# Shaping a minibinder against ferredoxin

Our target is a protein annotated as ferredoxin, or possibly one domain of it.

Here is its sequence: MTTSQQELIRFLEDRFACAQACTECARACALRASLTDPDGPEDREQMRRRGIMCAEVCDATCRVLSEQPHLDEAGIRVQVEWCRTVCLECAQVFDQYPGAEASAKACRDCARACTDFLVTLG

And here is our starting binder, 63 residues long: MSRREILAKVREILELVAMALDGDGDRAEEEYRALSPEEQEFARALYDLFARHRRRRRRARRR

Predicted starting complex, target first:
């Protein structure tokens, strides 16, 4: 393979690593939301709603990164930037609740993957 | 090779890989054989990368 081809492979590896981190974050946020009583205290309901939103954003981001690898770079950048922001905010919310540490880590891992991928976009 | 030529070839090979992944193997094989050995190596690397990713996504959804 040429140097340019090897660079593209590395780019796609970073892209799919980001998509995978988004899938795992979406699962962690959805699980956390499913374990939270929707009729409970308002601070717990905020955690639930934030988790659902993060799961939806991460799921959409994973689909964008996975299904159409040769498309709209500008749209991809905007989606991934939004996903990173949502994940960072969600991790801060989860940090406030005992037992949500794994979900908070998944969100931070996803945000880091988003950052790493955005660097490859230039 | 110019950047435009590189991008055009990459697009062609990506379409070939997508075709192989989506089950149009006979057509994909025909186009694959027309590639140079270097391009065939690249196409195989792309196929393996996408196949691994699709498998991981399917496994993650089952959890």
């Amino acid at each position: 393979m040429t140097t340019s081809q090897q660079e593209l492979i590395r780019f796609l590896e970073d892209r799919f690593a980001c998509a995978q981190a988004c899938t795992e974050c979406a699962r962690a946020c959805a699980l956390r939301a499913s374990l939270t009583d929707p009729d409970g205290p308002e601070d717990r309901e905020q955690m639930r709603r934030r988790g659902i939103m993060c799961a939806e954003v991460c799921d959409a981001t994973c689909r964008v990164l996975s299904e159409q690898p040769h498309l709209d770079e500008a749209g991809i950048r905007v989606q991934v930037e939004w996903c990173r922001t949502v994940c960072l905010e969600c991790a801060q919310v989860f940090d406030q609740y005992p037992g949500a540490e794994a979900s908070a880590k998944a969100c931070r891992d996803c945000a880091r993957a988003c950052t790493d991928f955005l660097v490859t976009l230039g | 090779m110019s950047r435009r030529e590189i991008l055009a070839k990459v697009r062609e090979i990506l379409e070939l890989v997508a075709m192989a992944l989506d089950g149009d193997g006979d057509r994909a094989e025909e186009e694959y054989r027309a590639l140079s050995p270097e391009e065939q190596e690249f196409a195989r690397a792309l196929y393996d990368l996408f196949a691994r990713h699709r498998r991981r996504r399917r496994r993650a959804r089952r959890r």

The site is mostly helical. It runs from the target's Met1 and Thr2 along a hydrophobic stretch of Leu8, Ile9, Leu12 and Phe16, out to Gln20 and Arg27, with Ser66 and Pro69 alongside. The starting binder lays its third helix across this surface.

We compare each mutant with the parent, meaning the best design so far. Every structure and every change in binding here comes from computation, not measurement.

## 1. Glutamate 41 to threonine

Once we swap the binder's glutamate 41 to threonine, the predicted interaction weakens sharply. In the parent, Glu41 reaches from the third helix to lie against the target's Met1 and hydrogen-bond to its backbone. The mutant cannot be placed reliably on the target. Threonine may be too short to make that bond, and we keep the parent.

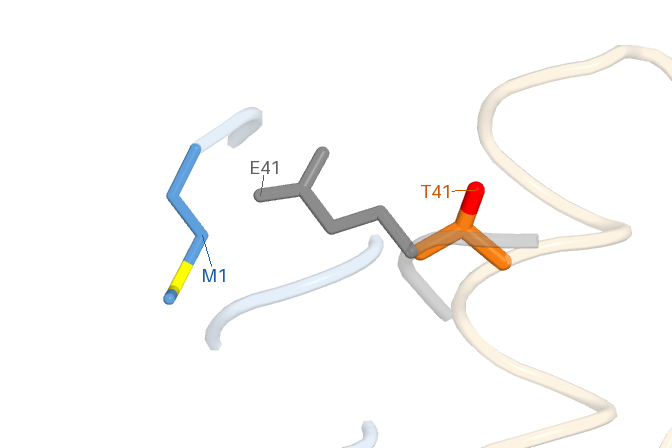
Glutamate 41 to threonine, with the old side chain in gray, the new one in orange and the target's Met1 in blue. Only one of the repeated predictions is pictured each time, with dashes for its possible hydrogen bonds; some don't hold up in repeat predictions, and the text doesn't count them.

## 2. Histidine 53 to serine

Changing histidine 53 to serine is expected to weaken binding greatly. Farther along the third helix, His53 rests against the target's Phe16 and hydrogen-bonds to its Ser66. With serine, no dependable arrangement emerges. A small hydroxyl group probably cannot replace a ring that offers both surface and a hydrogen bond, so histidine stays.

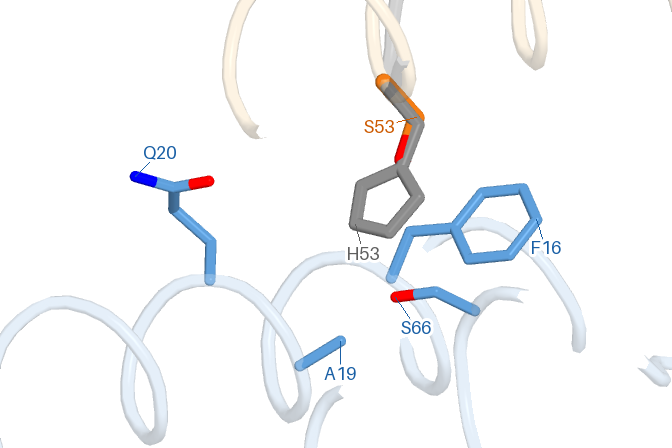
Histidine 53 to serine, overlaid on the parent's pose, with target residues Phe16, Ala19, Gln20 and Ser66.

## 3. Glutamate 38 to aspartate

For glutamate 38 to aspartate, the prediction is a binder likely far looser than the parent. Glu38, early in the third helix, hydrogen-bonds to the backbone of the target's Thr2. Aspartate keeps the charge but is a carbon shorter, and the mutant's placement becomes uncertain. That suggests reach matters here, and we drop the swap.

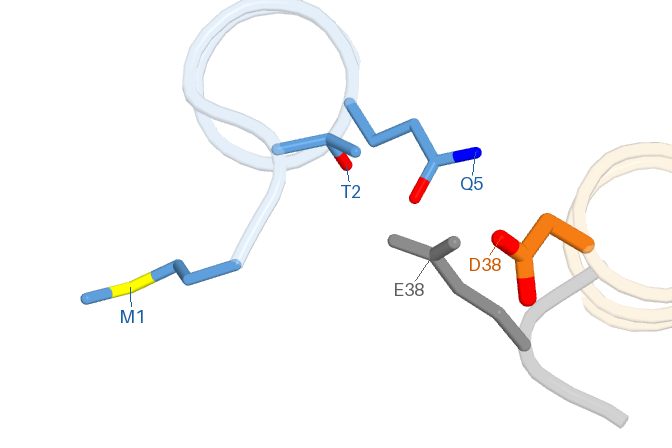
Glutamate 38 to aspartate, beside the target's Met1, Thr2 and Gln5.

## 4. Leucine 46 to methionine

With leucine 46 changed to methionine, the binder's modelled hold loosens. Leu46, in the middle of the third helix, contacts the target's Ile9. The mutant sits differently, with its methionine against the target's Phe16 instead. Both side chains are hydrophobic, so leucine's branched shape may be what suits the original fit. We keep leucine.

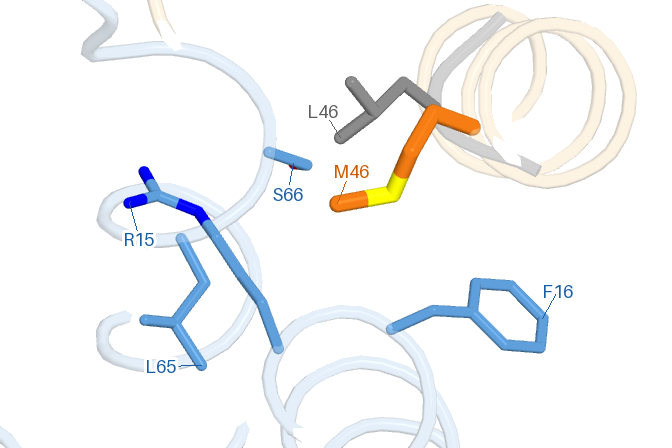
Leucine 46 to methionine, with the parent overlaid on the new pose near target residues Arg15, Phe16, Leu65 and Ser66.

## 5. Phenylalanine 42 to histidine

Once we change phenylalanine 42 to histidine, the computed interaction becomes much weaker. On the third helix, Phe42 nestles among the target's Met1, Gln5, Leu8 and Ile9. The mutant finds no convincing position, plausibly because a smaller, more polar ring suits those mostly greasy neighbours poorly. The parent stands.

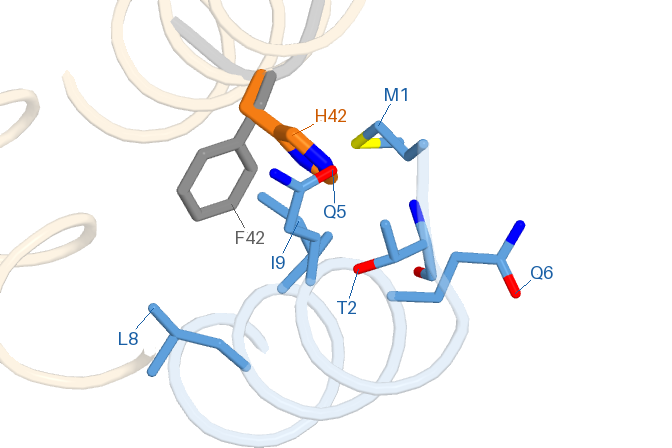
Phenylalanine 42 to histidine, overlaid on the parent's pose, among target residues including Met1, Gln5, Leu8 and Ile9.

## 6. Glutamate 41 to alanine

Swapping glutamate 41 to alanine is expected to weaken binding severely. Alanine's side chain cannot make the hydrogen bond to the target's Met1, and the complex is again poorly defined. Since alanine favors helices, helix disruption is an unlikely explanation for both swaps here. Losing the long polar side chain fits both, and we retain glutamate.

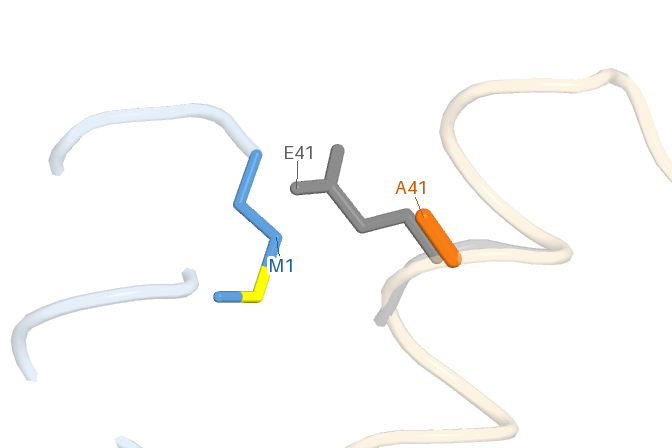
Glutamate 41 to alanine, overlaid on the parent's pose beside the target's Met1.

## 7. Phenylalanine 50 to lysine

Phenylalanine 50 to lysine gives a mutant predicted to be much looser than the parent. Phe50, on the third helix, sits against the target's Leu12, Phe16 and Pro69. With lysine we get no trustworthy placement. A flexible, charged chain is presumably a poor substitute on this nonpolar patch, so we set it aside.

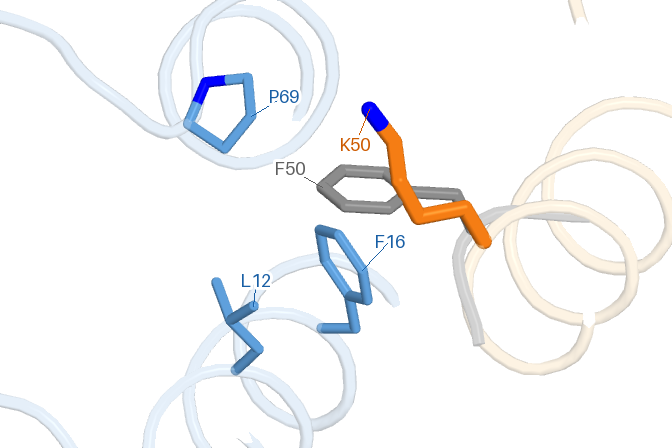
Phenylalanine 50 to lysine, overlaid on the parent's pose, with the target's Leu12, Phe16 and Pro69.

## 8. Phenylalanine 50 to arginine

If we take phenylalanine 50 to arginine, the predicted hold stays about the same. The binder sits differently, though, and Arg50 meets the target's Ser66 and Glu67 in place of the hydrophobic patch. So a positive charge can be accommodated, apparently by finding more polar company in another pose. With no gain, we keep phenylalanine.

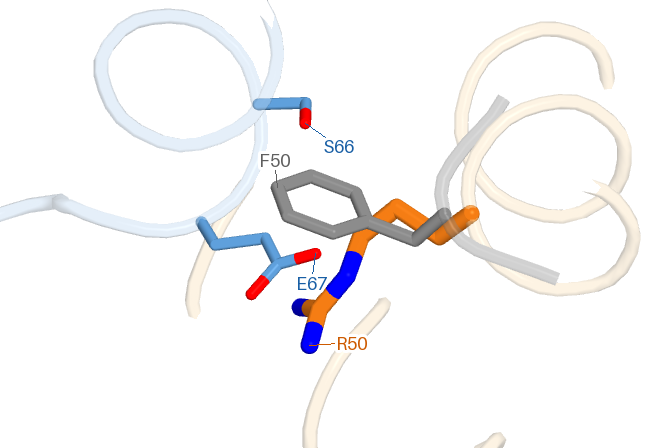
Phenylalanine 50 to arginine, with the parent overlaid on the new pose beside the target's Ser66 and Glu67.

## 9. Isoleucine 6 to aspartate

Once we swap isoleucine 6 to aspartate, the modelled interaction persists essentially unaltered. We are now on the binder's first helix, where Ile6 has no consistent contact with the target. Aspartate only grazes the target's Ser4, so there seems little to lose or gain. We don't carry it forward.

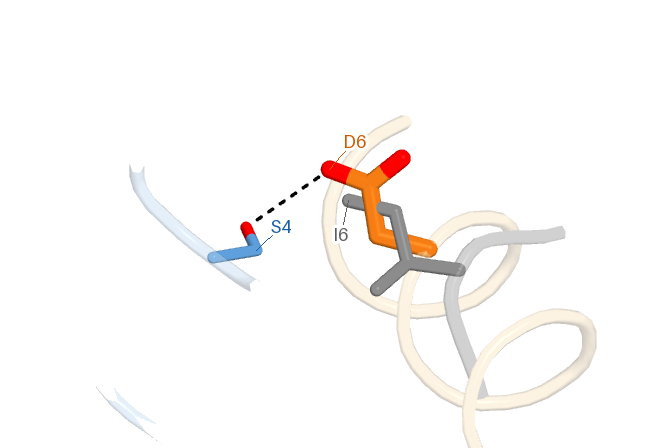
Isoleucine 6 to aspartate, near the target's Ser4.

## 10. Arginine 56 to histidine

Changing arginine 56 to histidine is expected to weaken binding substantially. Arg56, late in the third helix, lies against the target's Gln20, while the mutant has no clear position on the target. Histidine may lack the reach, although that contact alone hardly explains so large a loss. The parent is unchanged.

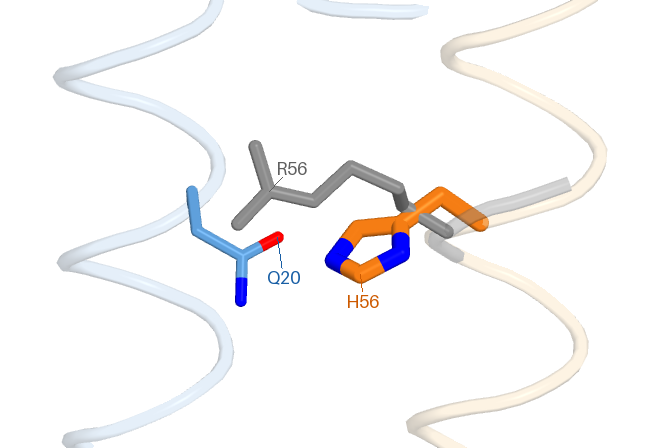
Arginine 56 to histidine, beside the target's Gln20.

## 11. Phenylalanine 50 to histidine

For phenylalanine 50 to histidine, the computed result is a binder likely far looser than the parent. No reliable arrangement replaces the contacts with the target's Leu12, Phe16 and Pro69. Neither histidine, lysine nor arginine convincingly preserves the original pose, which suggests that this pose depends on a hydrophobic side chain here. Phenylalanine stays.

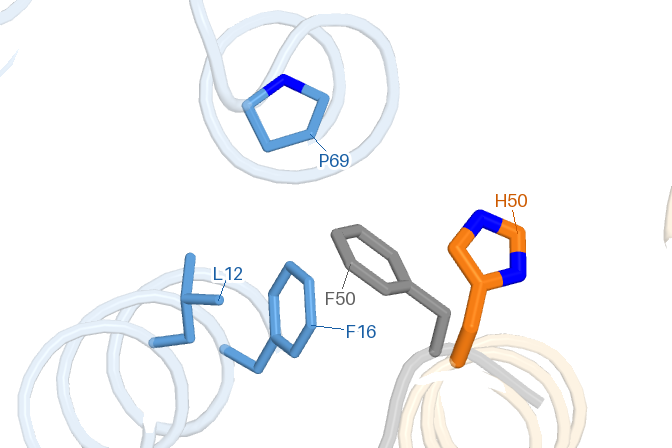
Phenylalanine 50 to histidine, overlaid on the parent's pose, with target residues Leu12, Phe16 and Pro69.

## 12. Histidine 53 to arginine

With histidine 53 changed to arginine, the predicted hold loosens dramatically. The parent's fit against the target's Phe16 and Ser66 gives way to an uncertain complex. Small serine and long arginine both do badly, so histidine's compact, hydrogen-bonding ring may be what this spot needs. We keep it.

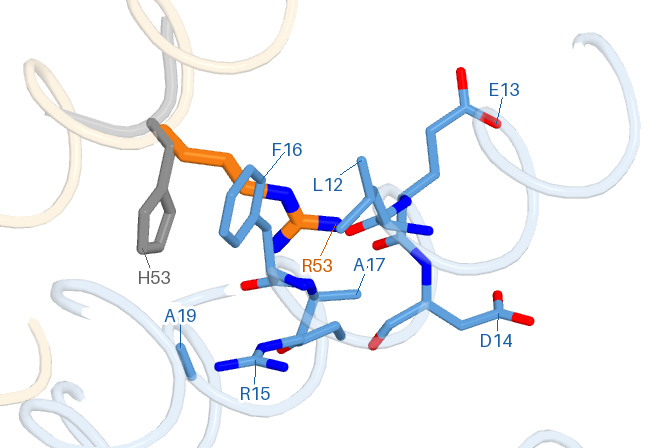
Histidine 53 to arginine, overlaid on the parent's pose, near target residues including Leu12, Glu13, Phe16 and Ala19.

## 13. Leucine 7 to tyrosine

Once we change leucine 7 to tyrosine, the predicted interaction strengthens greatly. Leu7, on the first helix, makes no lasting contact with the target, whereas tyrosine reaches the target's Leu8, Pro69 and Leu71, all suitable partners for a broad aromatic ring.

Nearby, the binder's Arg3 now lies against the target's Phe11, forms a salt bridge with its Glu73 and hydrogen-bonds to the backbone of its Leu121. Meanwhile, the binder's Phe42 loses touch with the target's Leu8. The gain probably comes from bringing the first helix into the interface, and this mutant becomes our parent.

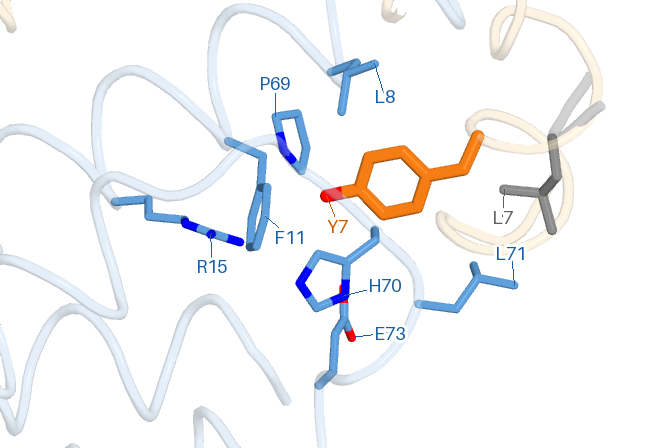
Leucine 7 to tyrosine, among target residues including Leu8, Phe11, Pro69, Leu71 and Glu73.

## 14. Phenylalanine 42 to histidine, alongside Tyr7

In the new parent, swapping phenylalanine 42 to histidine is expected to weaken binding sharply. Phe42 still contacts the target's Met1, Gln5 and Ile9, and histidine again leaves the binder without a credible placement. The added contacts from the first helix apparently cannot compensate, so we keep the parent.

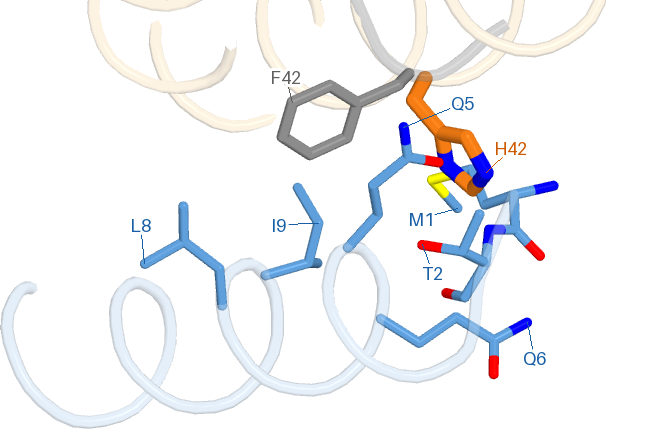
Phenylalanine 42 to histidine, overlaid on the parent's pose, with target residues including Met1, Gln5 and Ile9.

## 15. Arginine 56 to tyrosine

Arginine 56 to tyrosine gives a binder predicted to be tighter than the parent. Where arginine rests against the target's Gln20, tyrosine keeps that contact and hydrogen-bonds to the same residue's backbone. It also meets the target's Thr23 and hydrogen-bonds to its Glu24.

The binder's His53 now touches and hydrogen-bonds to the target's Gln20 too, while the binder's Arg57 and Ala60 lose contact with the target's Cys62 and Thr23, respectively. Histidine did poorly here in the earlier parent, so the useful feature may be a longer side chain with a polar tip. This mutant becomes the parent.

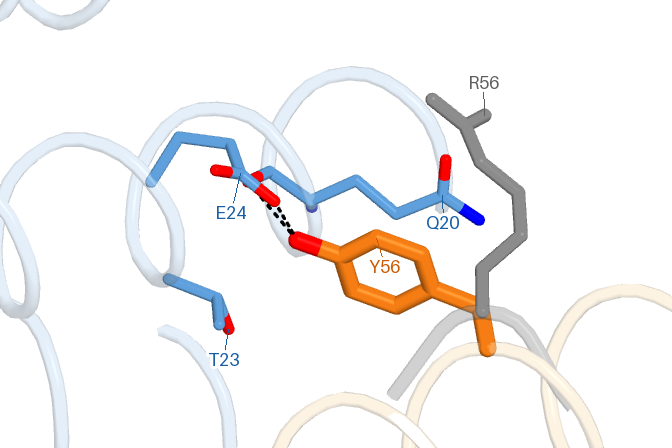
Arginine 56 to tyrosine, with the target's Gln20, Thr23 and Glu24.

## 16. Alanine 8 to glutamate

If we take alanine 8 to glutamate, the modelled hold stays much as it is. Neither side chain at this first-helix position consistently touches the target, which probably explains the indifference. The binder's Arg3 shifts its hydrogen bond from the backbone of the target's Leu121 to that of Thr120. We keep alanine.

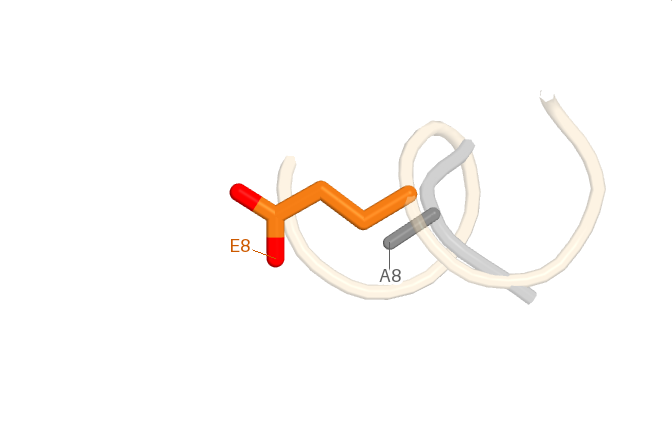
Alanine 8 to glutamate, with no target residue close enough to be drawn.

## What this target wants from a binder

Our best design carries leucine 7 to tyrosine and arginine 56 to tyrosine. It is predicted to bind far better than the starting design, with a confidently modelled interface.

Here is its sequence: MSRREIYAKVREILELVAMALDGDGDRAEEEYRALSPEEQEFARALYDLFARHRRYRRRARRR

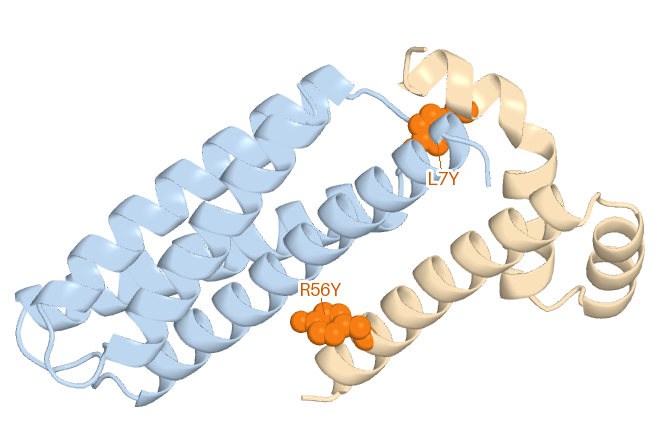
The whole final complex, with the target in pale blue, the binder in pale orange and its changed side chains, Tyr7 and Tyr56, as orange spheres.

The predictions favor a hydrophobic face on the binder's third helix, with Phe42, Leu46, Leu49 and Phe50 covering the target's Ile9, Leu12, Phe16 and Pro69, though Leu49 is never varied here. At one end of that face, they favor long glutamates at binder positions 38 and 41, beside the target's amino terminus. At the other, they favor histidine at 53 and tyrosine at 56, rings that combine close contact with hydrogen bonds around the target's Gln20, Glu24 and Ser66. On the first helix, they favor tyrosine at 7, against the target's Leu8 and Pro69, with the binder's Arg3 reaching the target's Glu73.

The same predictions argue against shortening those glutamates, replacing either phenylalanine with histidine, or putting methionine at 46, lysine at 50, serine or arginine at 53, or histidine at 56. Arginine at 50 changes the pose without a predicted gain, and acidic swaps at 6 and 8 make little difference in the parents where we try them. Overall, the predictions favor preserving the hydrophobic centre and extending its edges with side chains large enough to reach more of the target.